The starting design is a 94-residue minibinder against a bacterial GIY-YIG domain-containing protein.

Target sequence: MEIKAYMYVLECSDGSLYTGYTTDVKKRVDTHNAGKGAKYTRARLPVTLLYQEEFPDKPSAMSAETLFKRKTRQQKLEYIADKKK

Starting design: DNLSFLDRLFLAATAVRELNDDIDIFIHEDGNTLEISLPRRLVREVFRSVDLSIGERLIREKKVVFTSDGINYVVPLRPNPGQPGEVDIVLTRQ

The binder's first helix lies against target Lys58, Met62 and Thr66, with binder Arg17 forming a salt bridge to target Glu65. Its first strand runs past target Tyr18, Tyr40 and Lys69, while the loop around binder Asn80 reaches target Lys36 and Arg42. All structures and outcomes here are computed predictions, not laboratory measurements.

## Variant 1: position 81

The mutation is Pro81 to Leu, at a loop residue that grazes target Arg42. With it, the binder is predicted to bind worse, so the starting design remains the parent sequence. The variant has no reliable pose to inspect. Proline may help hold this loop in shape.

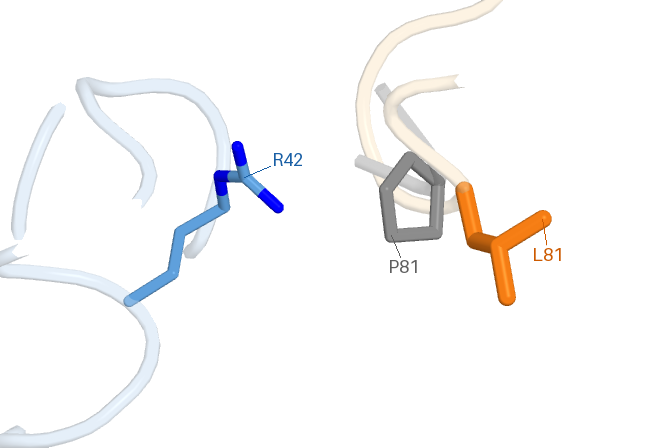
Pro81 to Leu beside target Arg42, with the old side chain gray, the new one orange and target residues blue. Dashes in these pictures mark polar contacts in a single prediction; a bond that most other predictions lack is treated as absent in the text.

## Variant 2: positions 17, 26 and 37

This variant combines Arg17 to Met, Phe26 to Leu and Ser37 to Pro. Arg17 pairs with target Glu65 and rests on target Tyr21, close to the like charge of Lys69. Phe26 lies against target Tyr18 and Tyr40, and Ser37 skims target Gly37, Ala38, Lys39 and Arg42.

The parent sequence is predicted to be the better binder and stays. The variant cannot be placed with confidence. Losing a salt bridge, removing an aromatic ring or putting proline in a strand could each be responsible.

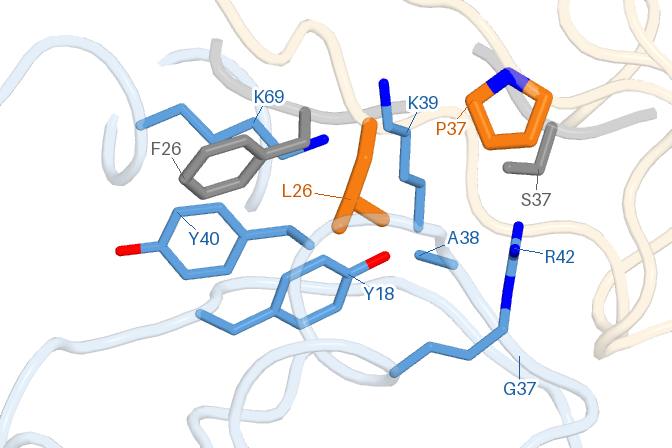
Phe26 to Leu and Ser37 to Pro, overlaid on the earlier pose near target Tyr18, Lys39 and Tyr40.

## Variant 3: position 78

Arg78 to Glu changes a strand residue with no stable target contact. The variant far outperforms the parent sequence in predicted binding and replaces it. Glu78 forms a salt bridge with target Lys39, and binder His28 gains packing on target Tyr40. Removing a positive charge and adding a negative one probably both suit this lysine- and arginine-rich surface.

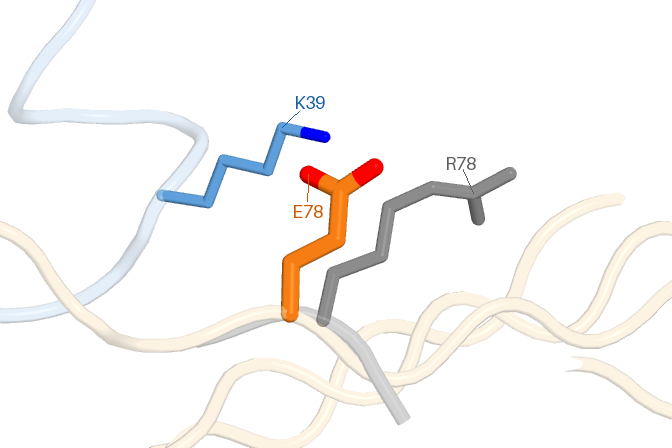
Arg78 to Glu with target Lys39.

## Variant 4: positions 14, 23 and 86

The mutations are Thr14 to Trp, Ile23 to Trp and Glu86 to Gln. Thr14 rests on target Met62, while Ile23 and Glu86 only brush target Arg28 and Lys36, respectively. The set is predicted to make a looser binder and is dropped.

Trp14 spreads over target Tyr21, Met62 and Glu65, Trp23 stays marginal, and Gln86 makes no lasting contact. New polar contacts appear, including a hydrogen bond from binder Gln83 to the target Lys36 backbone, but binder Glu18 and Asn80 lose packing on target Met62 and Arg42. The added bulk may disturb the fit, though no mutation is isolated.

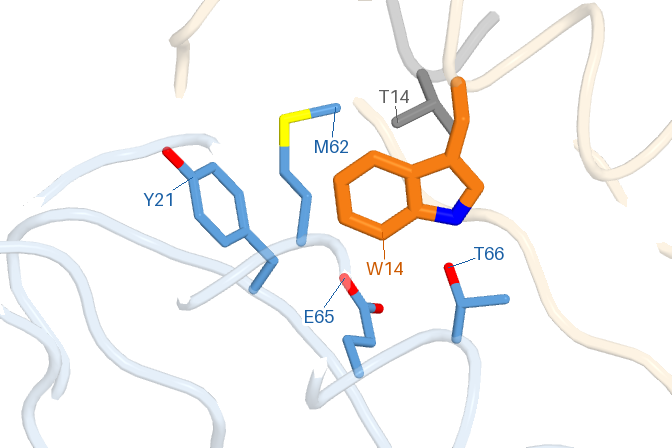
Thr14 to Trp with target Tyr21, Met62, Glu65 and Thr66.

## Variant 5: positions 14, 30 and 80

Thr14 to Ser comes with Asp30 to Glu and Asn80 to His. Thr14 touches target Met62, and Asp30 has no steady partner. Asn80 hydrogen-bonds to the target Gly37 backbone and to Arg42, against which it also packs. Binding is predicted to improve, and this variant becomes the parent sequence.

Ser14 only grazes Met62, and Glu30 hydrogen-bonds to target Tyr40. His80 keeps the asparagine's contacts and adds packing and a backbone hydrogen bond at target Lys36. The pose shifts: binder Phe26 gains target Arg28 and His32, and binder Phe10 gains target Lys69, while binder Asp24 leaves target Tyr18 and Ala38. The longer reach at positions 30 and 80 may help, but credit belongs to the set.

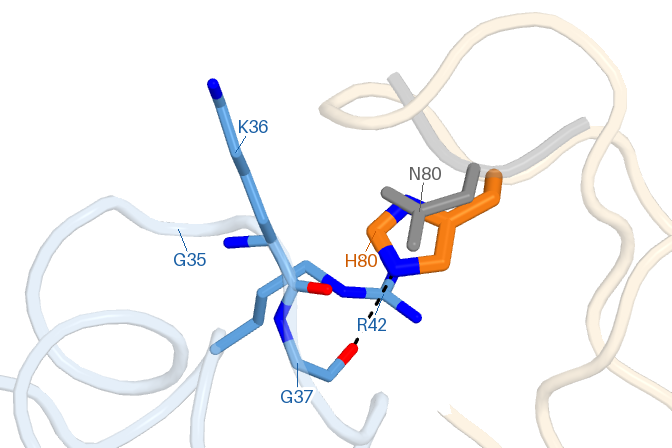
Asn80 to His with target Gly35, Lys36, Gly37 and Arg42.

## Variant 6: position 56

Glu56 to Asp shortens a third-helix residue that has no regular contact with the target. The variant roughly matches the parent sequence in predicted binding and is not adopted. Asp56 also makes no contact, and keeping the charge probably leaves little changed.

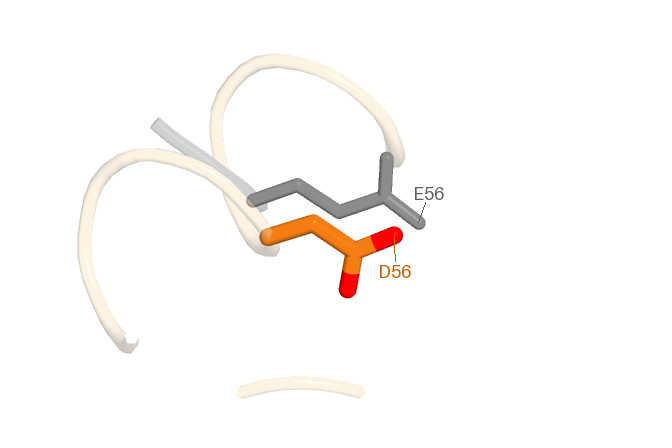
Glu56 to Asp, with no target residue close enough to draw.

## Variant 7: positions 10, 28 and 78

The mutations are Phe10 to Tyr, His28 to Glu and Glu78 to Ala. Phe10 lies on target Thr66 and Lys69, His28 lies on target Tyr18 and Tyr40, and Glu78 pairs with target Lys39. Predicted binding is about level with the parent sequence, which is kept.

Tyr10 and Glu28 preserve the packing, adding a hydrogen bond to Thr66 and a salt bridge to Lys69, respectively. Ala78 gives up its bridge, and binder Ile27 loses a backbone hydrogen bond to target Tyr18. Gains and losses may cancel, or much of the earlier benefit at position 78 may come simply from removing arginine.

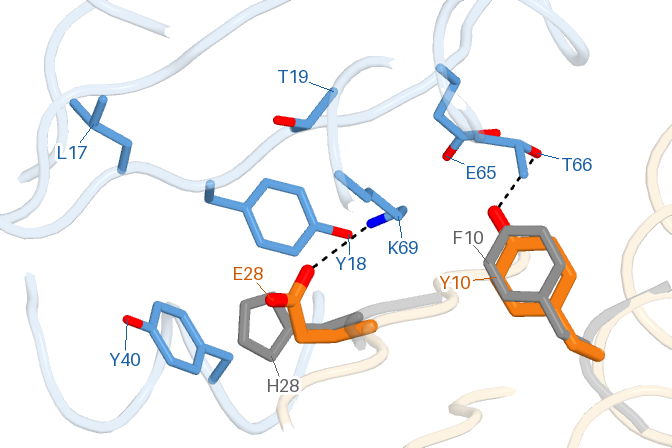
His28 to Glu and Phe10 to Tyr with target Tyr18, Tyr40, Thr66 and Lys69.

## Variant 8: position 86

Glu86 to Met alters a fifth-strand residue that now has no steady target contact. The result is predicted to be a tighter binder and becomes the parent sequence. Met86 stays off the target too, but binder Gln83 gains a hydrogen bond to the target Lys36 backbone. The effect may be indirect, through the neighboring loop, although that bond also appears in the unsuccessful variant carrying Gln86.

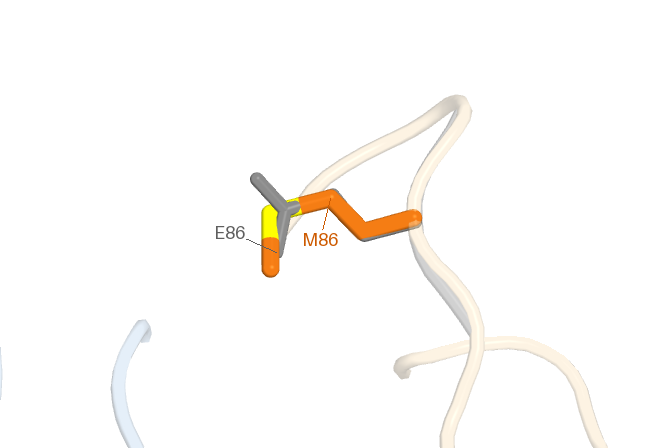
Glu86 to Met, with no target residue in drawing range.

## Variant 9: position 6

Leu6 to Trp enlarges a first-helix residue that does not engage the target. The binder is expected to bind worse, and the mutation is discarded. Trp6 finds no partner, and binder Asp21 stops packing on target Lys58. The large ring may nudge the helix, but the contacts give no clear cause.

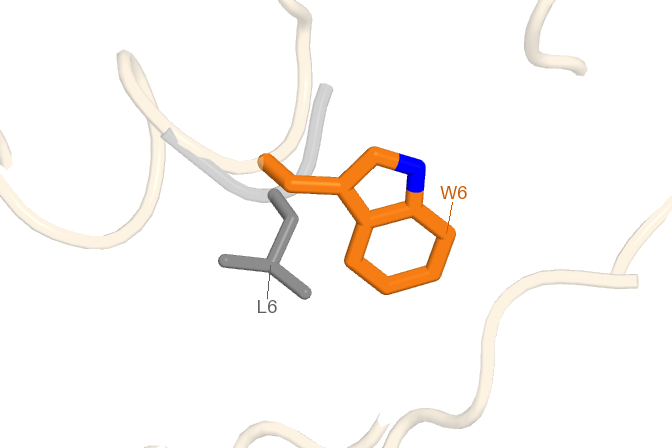
Leu6 to Trp, with no target residue near enough to show.

## Variant 10: position 43

Val43 to Phe changes a second-helix residue with no lasting target contact. The parent sequence is predicted to be by far the better binder and stays. Phe43 makes no contact either, and binder Asp21 again loses its packing on target Lys58. That hardly explains so large a drop; the ring may crowd the binder's own fold.

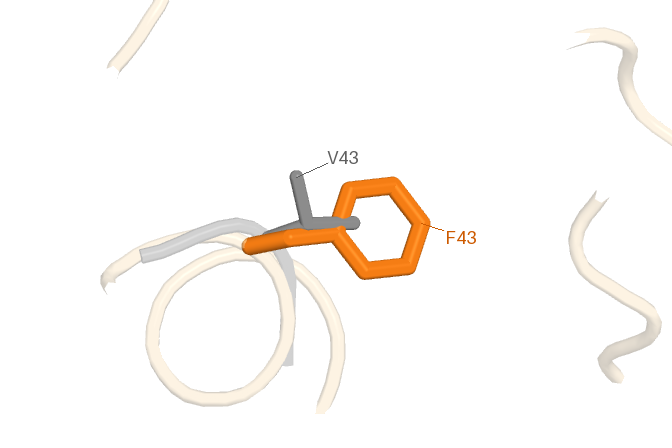
Val43 to Phe, with no target residue close enough to draw.

## Variant 11: position 80

The mutation is His80 to Glu. His80 sits against target Lys36 and Arg42 and hydrogen-bonds to Arg42 and the Gly37 backbone. The variant falls far below the parent sequence in predicted binding and is set aside.

Glu80 packs on Arg42 and forms a salt bridge with it, but loses Lys36 and Gly37. Binder Pro81 also leaves Arg42, and binder Glu35 loses its bond to the target Tyr40 backbone. Unlike histidine or asparagine, a charged glutamate cannot donate a side-chain hydrogen bond to a backbone carbonyl, which may matter more here than charge pairing.

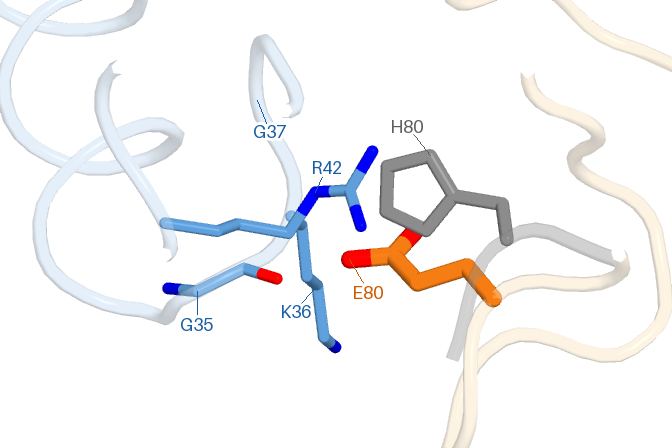
His80 to Glu with target Gly35, Lys36, Gly37 and Arg42.

## Variant 12: positions 54, 74 and 80

Ile54 to Val and Val74 to Thr accompany His80 to Glu. Of the old residues, only His80 holds the target, at Lys36, Gly37 and Arg42. The set is predicted to make a much looser binder and is dropped. None of the new residues makes a steady contact, and binder Pro81 and Gln83 lose their packing on target Arg42 and bond to target Lys36, respectively. Glu80 alone causes a large drop, so the other mutations cannot be judged.

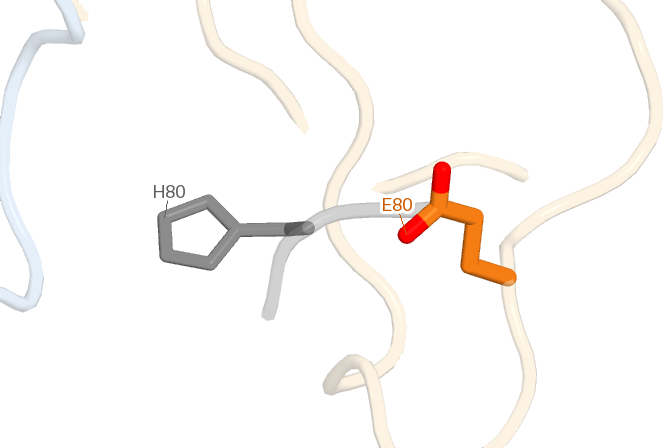
His80 to Glu, with the old binder overlaid on the new pose and no target residue in drawing range.

## Variant 13: position 21

Asp21 to Gln replaces a loop residue that packs on target Lys58 and forms a salt bridge with it. Binding is predicted to weaken, so the parent sequence stands. Gln21 keeps the packing but offers only a hydrogen bond, and binder Asp24 loses its salt bridge to target Arg28. Negative charge appears useful here.

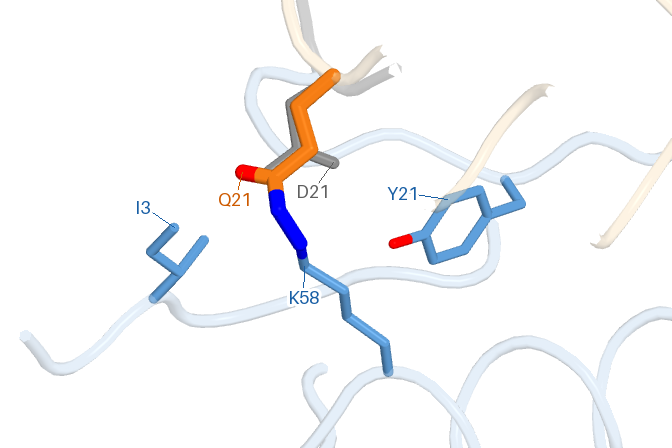
Asp21 to Gln with target Ile3, Tyr21 and Lys58.

## Variant 14: position 28

His28 to Trp enlarges a strand residue resting on target Tyr18 and Tyr40. The variant is predicted to bind about as well as the parent sequence and is not carried forward. Trp28 lies on the same tyrosines, so the larger ring seems to fit without adding anything.

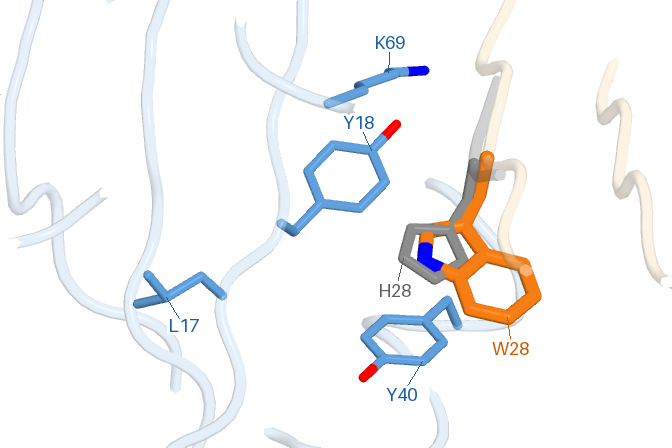
His28 to Trp with target Leu17, Tyr18, Tyr40 and Lys69.

## Variant 15: position 82

Gly82 to Lys adds a side chain where the loop skims target Gly35 and Lys36. The variant underperforms the parent sequence in predicted binding and is discarded. Lys82 packs on both residues, while binder Asp21 loses packing on target Lys58. A positive charge beside Lys36, or the loss of glycine's backbone freedom, may outweigh the added contact.

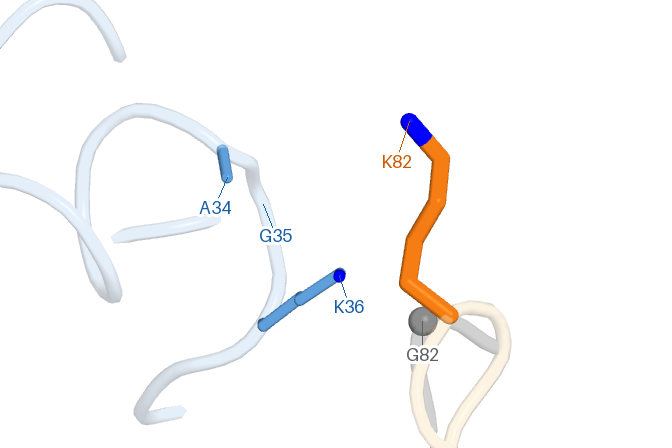
Gly82 to Lys with target Ala34, Gly35 and Lys36.

## Variant 16: position 83

Gln83 to His changes a loop residue that rests on target Lys36 and hydrogen-bonds to its backbone. A looser binder is predicted, and the parent sequence is retained. His83 keeps both interactions. Elsewhere, binder Ile23 gains a backbone hydrogen bond with target Arg28, and binder Asp21 loses packing on target Lys58. The local contacts do not explain the decline.

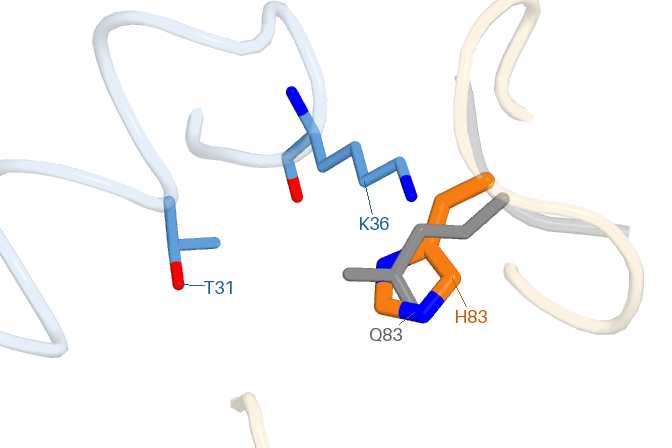
Gln83 to His with target Thr31 and Lys36.

## Variant 17: position 90

Val90 to Asp alters a fifth-strand residue that lightly touches target Lys39. The binder is expected to bind worse, and the mutation is not kept. Asp90 forms no steady bridge to the lysine, while binder Glu35 and Asp21 lose their bond to target Tyr40 and packing on target Lys58, respectively. Aspartate suits strands less well than valine and may unsettle the sheet.

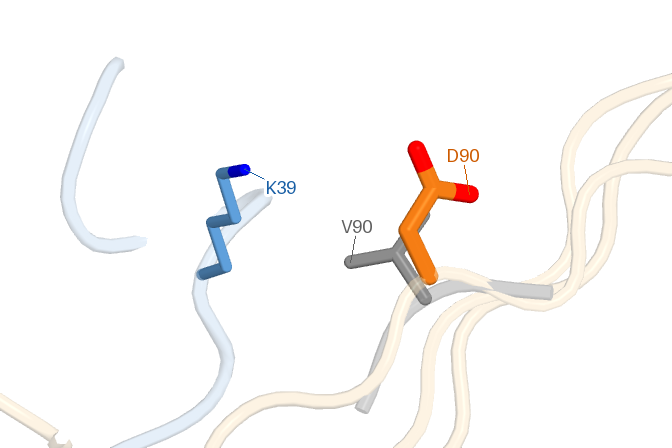
Val90 to Asp with target Lys39.

## What the target wants

The best design is variant 8, which carries Thr14 to Ser, Asp30 to Glu, Arg78 to Glu, Asn80 to His and Glu86 to Met. It is predicted to bind far better than the starting design, with a confidently modelled interface.

Final design: DNLSFLDRLFLAASAVRELNDDIDIFIHEEGNTLEISLPRRLVREVFRSVDLSIGERLIREKKVVFTSDGINYVVPLEPHPGQPGMVDIVLTRQ

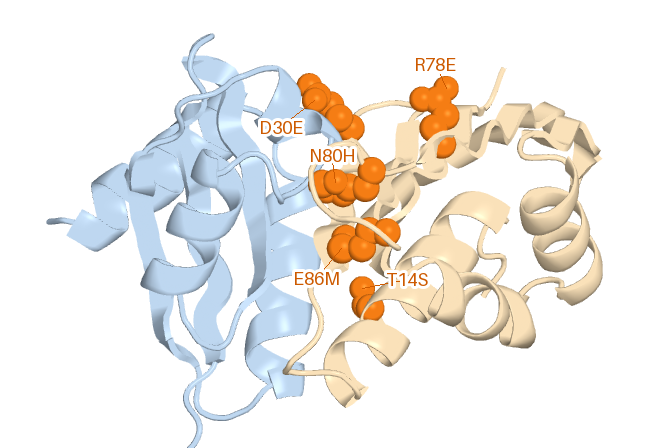
The final complex, with the target pale blue, the binder pale orange and side chains that differ from the start as orange spheres.

The predictions favor a binder that answers this largely basic surface with well-placed acids: Asp21 at target Lys58, Asp24 at Arg28 and Asp88 at Arg42, with binder Arg17 meeting target Glu65. At position 78 they favor glutamate over arginine, though its bridge to target Lys39 may be dispensable.

Binder Phe10 and Phe26 supply aromatic packing, the first on target Thr66 and Lys69 and the second around target Arg28 and His32. Binder Ile27 makes backbone hydrogen bonds to target Tyr18 and Lys69, and either histidine or tryptophan serves at position 28.

Against target Lys36, Gly37 and Arg42, the predictions favor keeping the binder loop His80, Pro81, Gly82 and Gln83, with a hydrogen-bond donor at 80 and methionine nearby at 86. They argue against acids at 80 or 90, lysine at 82, a neutral glutamine at 21, and large aromatics at 6 or 43, even though those two positions lie off the interface.